Reading a nanobody interface with a cotton X8 domain protein

The target is an X8 domain-containing protein from Gossypium (cotton), possibly just one domain of it: MKPGQPLPKPVQPMPSPPADNAKKFCVPKPEATDAQLQNNLDYACGQGIDCRPIQAGGVCVEPATVRSRAAFAMNSYFKSKLGVDSACDFGGTGQLTTVDPSYGNCRYV

The starting binder is a nanobody of 114 residues: QVQLVESGGGLVQVGGSLRLSCVVSGSYSSVNYMGWYRQAPGKRREMVADILSAGIIIYAGSVKGRFTISRDNAKKTSYLQMNNVKPEDTGVYYCRLKSGSDYWGQGTQVTVSS

A model of the two together, with the target as the first chain:
Amino acid sequence: MKPGQPLPKPVQPMPSPPADNAKKFCVPKPEATDAQLQNNLDYACGQGIDCRPIQAGGVCVEPATVRSRAAFAMNSYFKSKLGVDSACDFGGTGQLTTVDPSYGNCRYV
Amino acid sequence: QVQLVESGGGLVQVGGSLRLSCVVSGSYSSVNYMGWYRQAPGKRREMVADILSAGIIIYAGSVKGRFTISRDNAKKTSYLQMNNVKPEDTGVYYCRLKSGSDYWGQGTQVTVSS
């Protein structure tokens, strides 16, 4: 990218040429409680995202903690809303990060 | 059996206010979340606001700061207070209860006019 790019960042479908945004992820804040995260997990999965990776036999089922499963579900929900920042709020329990939280075969989108 | 009945829809002027109610009847298990969804003609149904069982409230970005969801557990009623309404708020508003099963009301029409 050359300096002097006046164009606003486009909102485009996945197959478009890259917009030059750092990839963002939605993960729980450290202070979020297990009860809040269980709620977030159930909510996100009830909103029609694919929760099979955190179910029995899925590549994200381990570690078997509410926090890990909630992180996956919250991020999937955030991406289903096209990555708009407000979709990561979860009543103040979510935070944005550019650090990819993927591990092993568990790939965050 | 569980029934959800919405009321309070109607015609409202741009910038105006409207309050929707959803009365829940019947026997259901523990509530996971309860809220309001809307569908404009030719568009997909979208979440407006949800109250989770731990008290977390989630709003669509387009309504945050203008709409307020609340509930009265004694009356088994959810409310959506719609303030400063805009033309894009026009649509059918559905009450939703997720309680093991997924329950929907019949919808109530909200029409925002200039």
């Amino acid at each position: 990218m050359k300096p002097g790019q006046p164009l606003p960042k486009p909102v485009q479908p996945m197959p478009s040429p890259p917009a030059d945004n750092a990839k963002k992820f939605c993960v729980p804040k450290p202070e979020a409680t297990d009860a809040q995260l269980q709620n977030n997990l159930d909510y996100a999965c009830g909103q029609g995202i694919d929760c099979r990776p955190i179910q029995a036999g899925g590549v994200c089922v381990e570690p078997a903690t509410v926090r890990s499963r909630a992180a996956f579900a919250m991020n999937s929900y955030f991406k289903s809303k096209l990555g708009v920042d407000s979709a990561c709020d979860f009543g103040g329990t979510g935070q944005l990060t550019t650090v990819d939280p993927s591990y092993g075969n568990c790939r965050y989108v | 059996q569980v029934q959800l009945v919405e009321s309070g829809g109607g015609l409202v002027q741009v910038g105006g206010s409207l309050r929707l109610s959803c009365v829940v009847s019947g026997s259901y298990s523990s509530v996971n979340y309860m809220g309001w969804y809307r569908q404009a003609p030719g568009k997909r149904r979208e979440m407006v606001a949800d109250i989770l069982s731990a008290g977390i409230i989630i709003y669509a970005g387009s309504v945050k700061g203008r709409f307020t969801i609340s509930r009265d557990n004694a009356k088994k009623t959810s409310y959506l207070q719609m303030n400063n309404v805009k033309p894009e708020d026009t649509g059918v508003y559905y009450c939703r209860l997720k309680s093991g099963s997924d329950y929907w009301g019949q919808g109530t029409q909200v029409t925002v006019s200039s």

The site is mostly helical. It takes in target Q36, N39, N40, D42, Y43, G46 and Q47 along one stretch, further helical residues Y77, S86, A87 and D89, and loop residues F90, G91 and T93. Numbering runs sequentially along each chain and follows no antibody scheme. All structures and outcomes here are computed, and none is measured.

Each variant is compared with its parent, the best design so far. We begin with a nanobody that the model cannot place reliably on the target.

1. What does swapping R to Y at position 96, in CDR3, do to predicted binding? With the parent unplaced, R96 has no known partner. The swap is predicted to impair binding, and it is dropped. The variant has no reliable placement either, so contacts cannot tell us why an aromatic ring does worse than a positive charge.

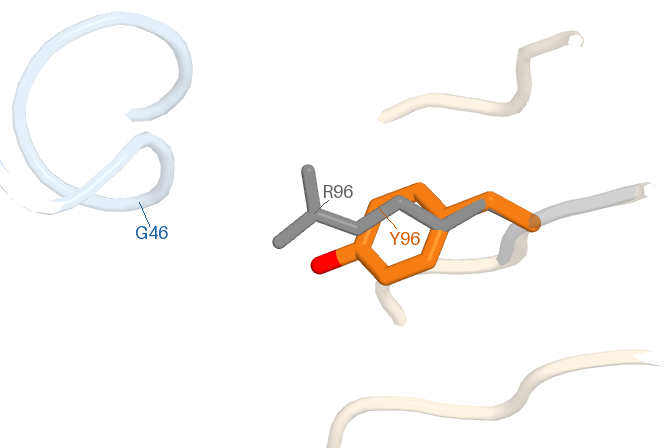
R to Y at position 96 near target G46, with the old binder laid onto the new pose, the old side chain gray, the new one orange and target residues blue. Each close-up shows one of several predicted models, with close polar atoms joined by dashes; a bond that most other predictions lack is treated as absent in the text.

2. Do three CDR2 swaps, A to G at position 54, I to V at position 56 and I to L at position 58, leave affinity intact? None of the old residues has a dependable contact. No, predicted affinity drops, and the starting design stays. These modest changes in size and branching leave the binder unplaced, and we cannot assign the loss to any one of them.

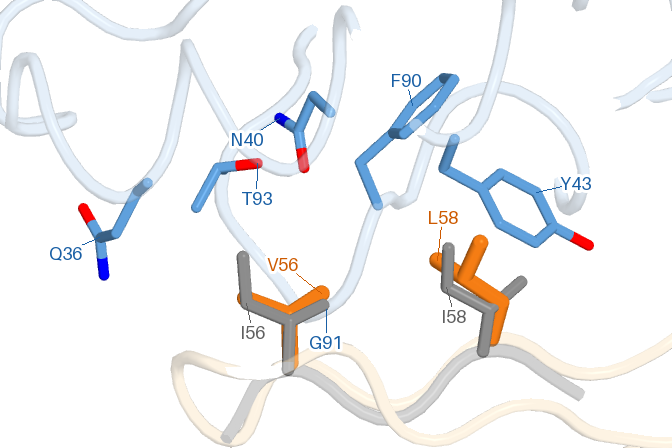
I to V at position 56 and I to L at position 58, with target Q36, N40, Y43, F90, G91 and T93.

3. If we swap S to K at position 53, in CDR2, does binding suffer? The serine has no established partner. No, binding is predicted to improve, and this variant becomes the parent. The binder now takes a credible position, with the backbone of K53 hydrogen bonded to target N39. Serine has the same backbone, so the lysine side chain may help indirectly, by settling the loop against the helix.

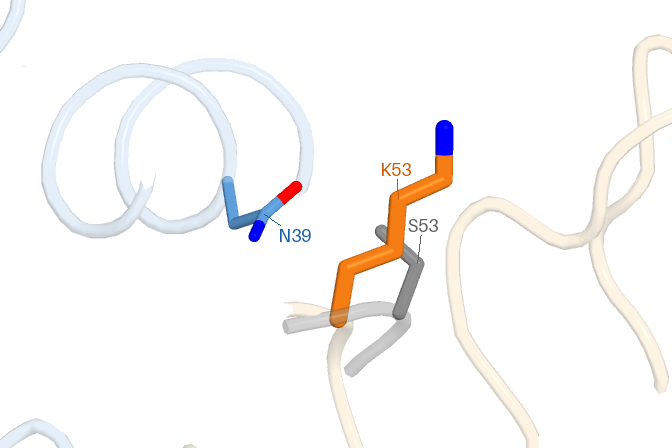
S to K at position 53, with target N39.

4. Is a variant with A to H at position 54 and I to M at position 58 predicted to bind more strongly? In the parent, A54 rests against target Q36, and I58 against target Y43 and F90. Yes, it appears to, and both swaps are kept. H54 lies against target A35, while M58 holds the earlier aromatic contacts and also reaches target Y77. Flexible, unbranched methionine plausibly fits well among these rings, though the histidine may share the credit.

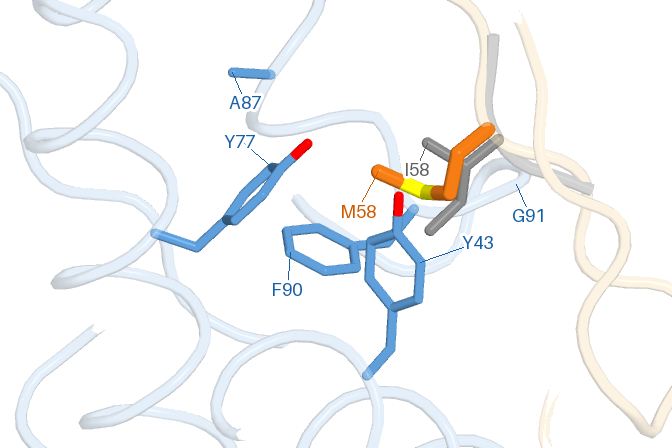
I to M at position 58, with target Y43, Y77, A87, F90 and G91.

5. What happens when we swap S to R at position 30, I to G at position 56 and S to A at position 99? S30 in CDR1 and S99 in CDR3 make no lasting contact, while I56 in CDR2 leans on target Q36 and F90. Predicted binding improves greatly, and all three swaps enter the parent. R30 and A99 still have no steady partner, and G56 only grazes target G91.

Around them, the interface shifts. Binder Y33 gains a hydrogen bond to the backbone of target G46, and H54 meets target Q36 and bonds through its backbone to target N39. Binder L52 loses its contact with N39, and K53 its backbone bond there. Removing bulk at position 56 may let CDR2 reseat, but this variant cannot separate the three swaps.

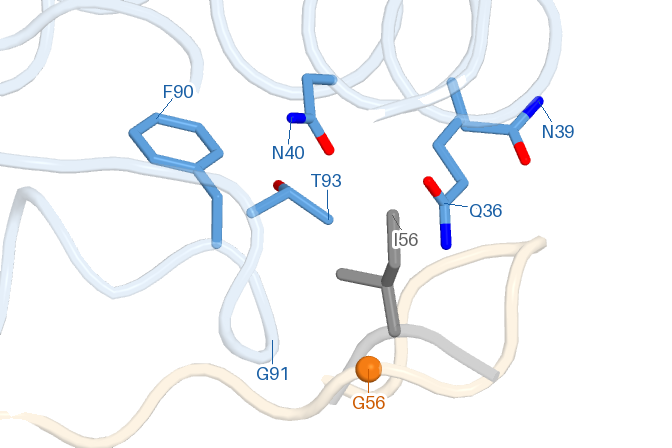
I to G at position 56, with target Q36, N39, N40, F90, G91 and T93.

6. Does swapping K to Y at position 53 preserve affinity? The lysine now lies against target N39. No, predicted affinity falls sharply, and K53 stays. The model can no longer place the binder with confidence. Since lysine outperforms both a small serine and a bulky tyrosine, this spot may suit a long, flexible chain, or perhaps a positive charge.

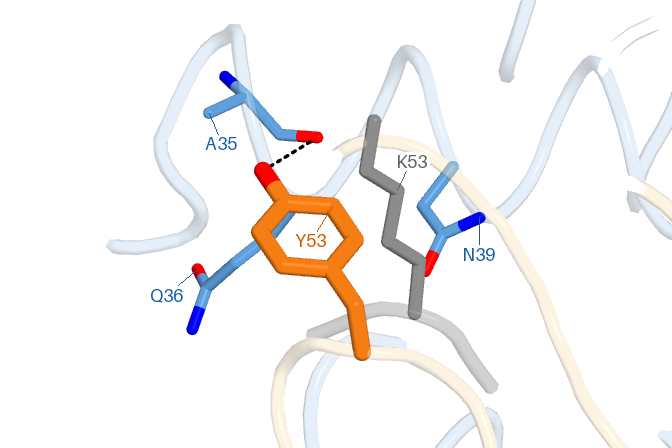
K to Y at position 53, with target A35, Q36 and N39.

7. Would binding suffer with D to G at position 50 and I to Y at position 57, both in CDR2? D50 touches target Y43 and hydrogen bonds to it, while I57 just brushes target G91. Yes, it is predicted to suffer badly, and neither swap is kept. No dependable arrangement remains. Losing the bond to Y43 could explain this, as could crowding by the new ring.

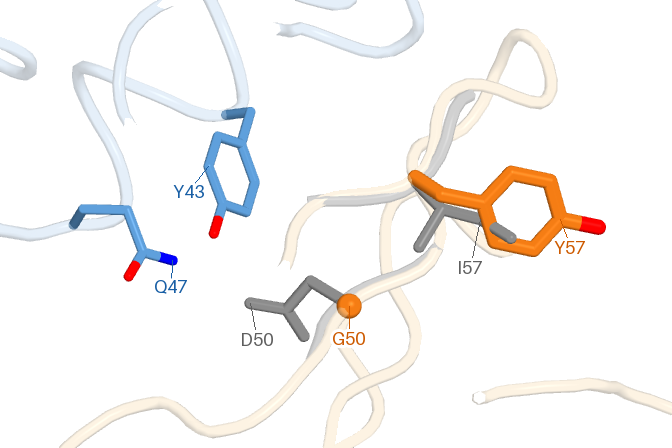
D to G at position 50 and I to Y at position 57, laid onto the parent's pose, with target Y43 and Q47.

8. Does the variant with S to D at position 29, in CDR1, appear to bind more strongly? S29 has no regular contact with the target. No, predicted binding is comparable, and the parent is unchanged. The aspartate finds no partner either, so its charge probably sits too far from the interface to matter.

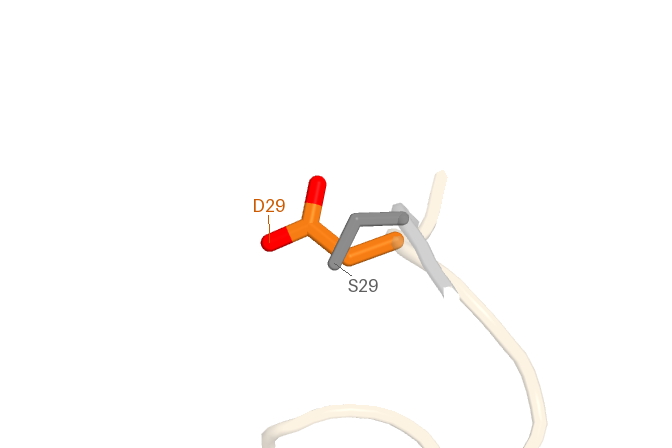
S to D at position 29, with no target residue close enough to be drawn.

9. How does swapping I to G at position 57 affect binding? The isoleucine makes only a glancing contact with target G91. The swap is predicted to enhance binding, and we have a new parent. G57 forms a backbone-to-backbone hydrogen bond with target G91. Glycine allows backbone angles that isoleucine resists, which may let the two loops meet.

The change also spreads. Binder N32 now touches target D42 and bonds to its backbone, and L52 meets target N40. In exchange, hydrogen bonds disappear between binder Y33 and the target G46 backbone, binder Y37 and target Q47, and the binder G61 backbone and target S86.

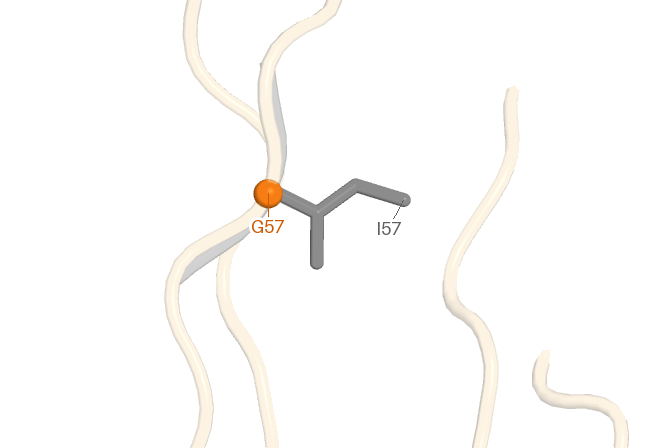
I to G at position 57, with no target residue close enough to be drawn.

10. Does affinity survive N to G at position 32, Y to F at position 33 and D to G at position 50? In CDR1, N32 bonds to the backbone of target D42 and Y43, while Y33 lies against target Y43 and bonds to target Q47. D50 bonds to Y43 too. No, predicted affinity drops steeply, and the swaps are discarded. The binder loses its defined position. Each swap removes a hydrogen-bonding group facing the same helix, so any or all could be responsible.

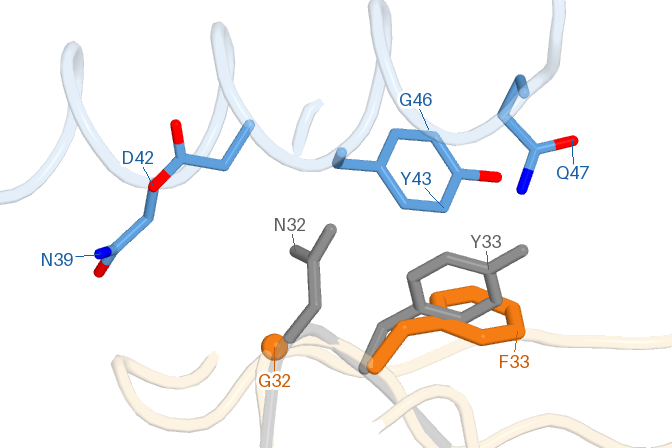
Y to F at position 33 and N to G at position 32, laid onto the parent's pose, with target N39, D42, Y43, G46 and Q47.

11. If we swap D to S at position 50 and L to D at position 52, is binding harmed? D50 bonds to target Y43, and L52 nestles against target N40 and Y43. Yes, the predicted harm is large, and the parent stands. The variant has no trustworthy placement. Serine may be too short to replace the aspartate's bond, and a charge at position 52 is probably costly where leucine covered an aromatic ring.

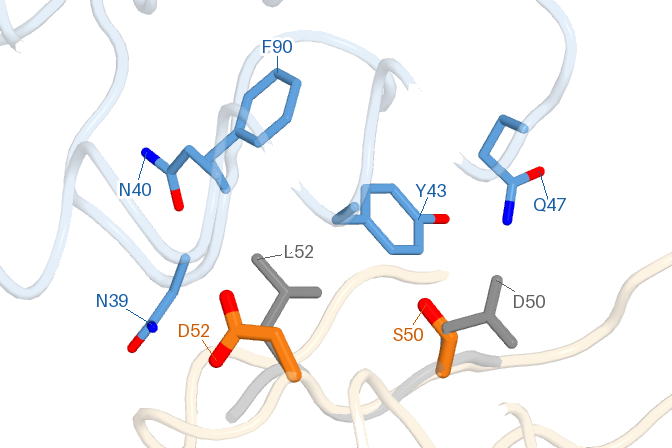
L to D at position 52 and D to S at position 50, laid onto the parent's pose, with target N39, N40, Y43, Q47 and F90.

12. Is the variant with N to V at position 32 predicted to bind more tightly? The asparagine touches target D42 and bonds to the backbone there and at Y43. No, it appears to bind more weakly, so N32 stays. V32 rests on target D42 and Y43, and its backbone bonds to target N39. Binder K53 trades its packing on N39 for a backbone bond, while the backbone bonds from binder G57 to target G91 and binder Y59 to target S86 vanish. Valine cannot reproduce the amide's hydrogen bonds, and the binder seems to shift at the expense of its other contacts.

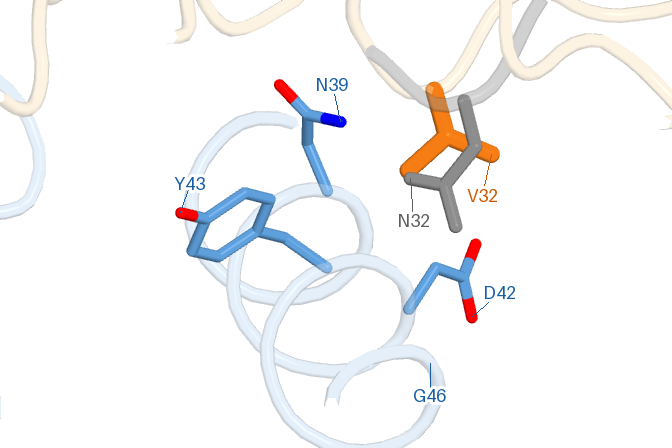
N to V at position 32, with target N39, D42, Y43 and G46.

13. What does D to L at position 50 do on its own? Recall that the aspartate both touches target Y43 and hydrogen bonds to it. The swap is predicted to impair binding severely, and it is rejected. The model finds no convincing arrangement. Leucine has a similar branched shape but cannot accept a hydrogen bond, which suggests that the carboxylate matters. That also fits the losses in variants carrying glycine or serine here.

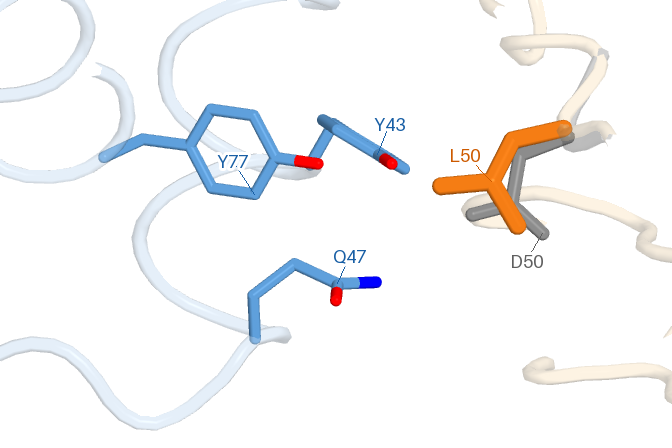
D to L at position 50, laid onto the parent's pose, with target Y43, Q47 and Y77.

14. Do Y to F at position 33 and L to W at position 52 leave affinity intact? Y33 touches target Y43 and bonds to target Q47, and L52 sits against target N40 and Y43. No, predicted affinity is far lower, and both old residues stay. F33 keeps the Y43 contact but has no hydroxyl for Q47, which now bonds to binder R96. W52 spreads across target N39, Y43 and F90, while binder N32 loses target D42 and K53 loses its packing on N39. The large ring may push its neighbours away, although the missing hydroxyl could also contribute.

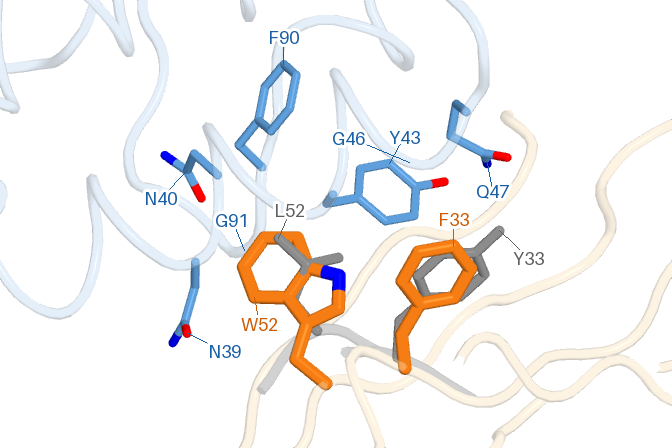
L to W at position 52 and Y to F at position 33, with target N39, N40, Y43, G46, Q47, F90 and G91.

15. Would binding suffer if we swapped G back to I at position 56? The glycine makes only the lightest contact with target G91. Yes, it is predicted to suffer greatly, and G56 is retained. The binder can no longer be placed reliably. Earlier parents accommodated isoleucine, but the present loop seems to need either the space or the flexibility of glycine. This supports a role for position 56 in the gain of variant 5.

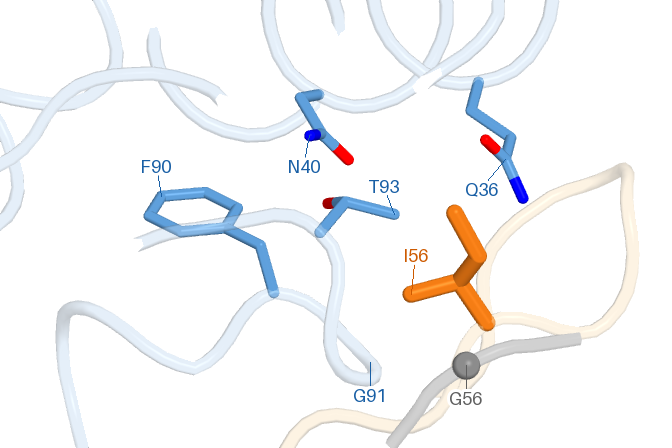
G to I at position 56, with target Q36, N40, F90, G91 and T93.

16. Should we expect stronger binding from D to S at position 50 with G to E at position 57? D50 bonds to target Y43, and the G57 backbone to that of target G91. No, predicted binding is much weaker, and the parent remains. Again there is no settled position on the target. Glutamate may disturb the loop, but every variant lacking D50 fares this badly, so we learn little about position 57 itself.

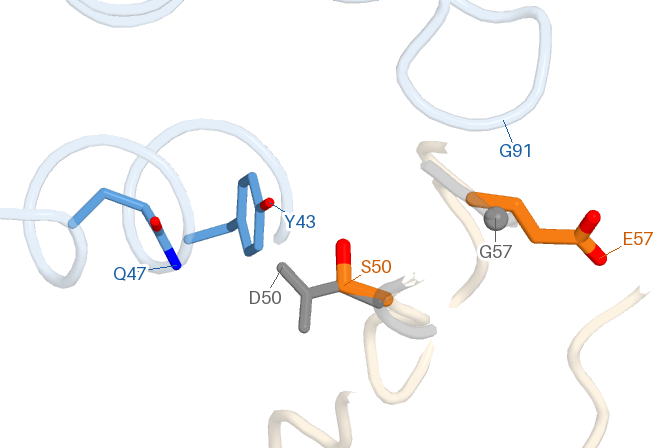
D to S at position 50 and G to E at position 57, laid onto the parent's pose, with target Y43, Q47 and G91.

17. What is the effect of adding just a methyl group, with G to A at position 56? The glycine, as before, skims target G91. The swap is predicted to impair binding heavily, and it is set aside. A56 lightly touches target F90 and G91, but binder G57 loses its backbone bond to G91, and N32 loses its hold on target D42. Together with the isoleucine result, this suggests that even a small side chain disrupts the loop's close approach.

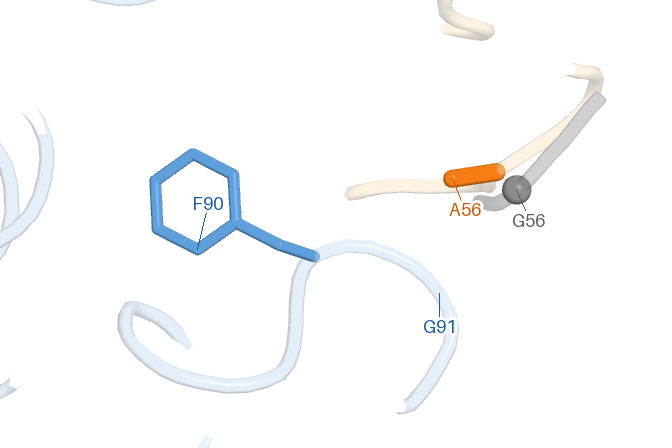
G to A at position 56, with target F90 and G91.

18. Is affinity maintained with L to Q at position 52, K to S at position 53 and H to S at position 54? L52 touches target N40 and Y43, and K53 touches target N39. H54 lies against target Q36 and N39, bonding to N39 through its backbone and also to target N40. No, predicted affinity falls a long way, and the swaps are not kept. The model loses any firm placement. Making one side chain polar and shortening the other two probably strips away much of the fit to the helix, though their shares are unknown.

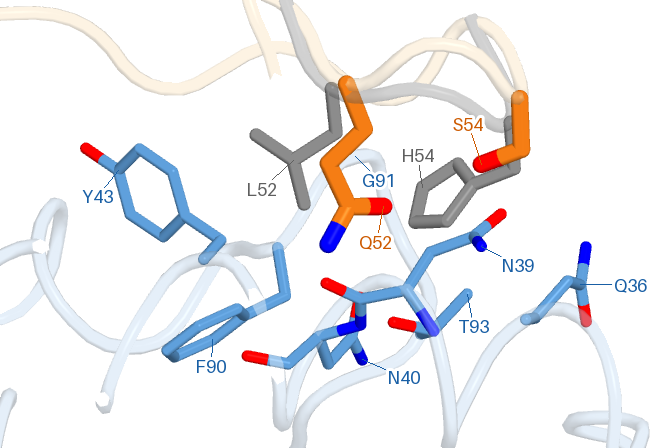
L to Q at position 52 and H to S at position 54, laid onto the parent's pose, with target Q36, N39, N40, Y43, F90, G91 and T93.

The best design overall is variant 9, which has a confidently modelled interface and is predicted to bind far better than the start. It carries R30, K53, H54, G56, G57, M58 and A99: QVQLVESGGGLVQVGGSLRLSCVVSGSYSRVNYMGWYRQAPGKRREMVADILKHGGGMYAGSVKGRFTISRDNAKKTSYLQMNNVKPEDTGVYYCRLKAGSDYWGQGTQVTVSS

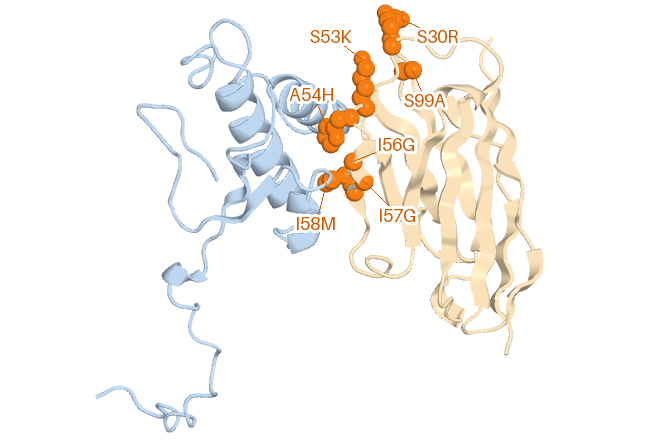
The whole final complex, with the target pale blue, the binder pale orange and the side chains that differ from the start as orange spheres.

So what does this target want from a binder? The predictions favor an interface led by CDR2 and centred on target Y43, surrounded by binder Y33, D50, L52 and M58. They favor a carboxylate at position 50 to bond to that tyrosine, and an amide at position 32 to reach the helix backbone. Along the same helix, flexible K53 lies against target N39, and H54 engages target Q36, N39 and N40. M58 spans target Y43, Y77, A87, D89 and F90. Leucine at 52, methionine at 58, histidine at 54 and the Y33 hydroxyl that bonds to target Q47 all look worth keeping, though none is tested alone.

At the target's loop, the predictions favor glycine at binder positions 56 and 57, which appears to let the backbone pair with target G91. Nearby, the binder Y59 backbone bonds to target S86, and framework K64 forms a salt bridge with target D89. Positions 29, 30 and 99 show no steady contact. The changes to avoid, as modelled, are replacing D50, adding a side chain at 56, putting tyrosine at 53 or valine at 32, and probably introducing a charge or a large ring at 52.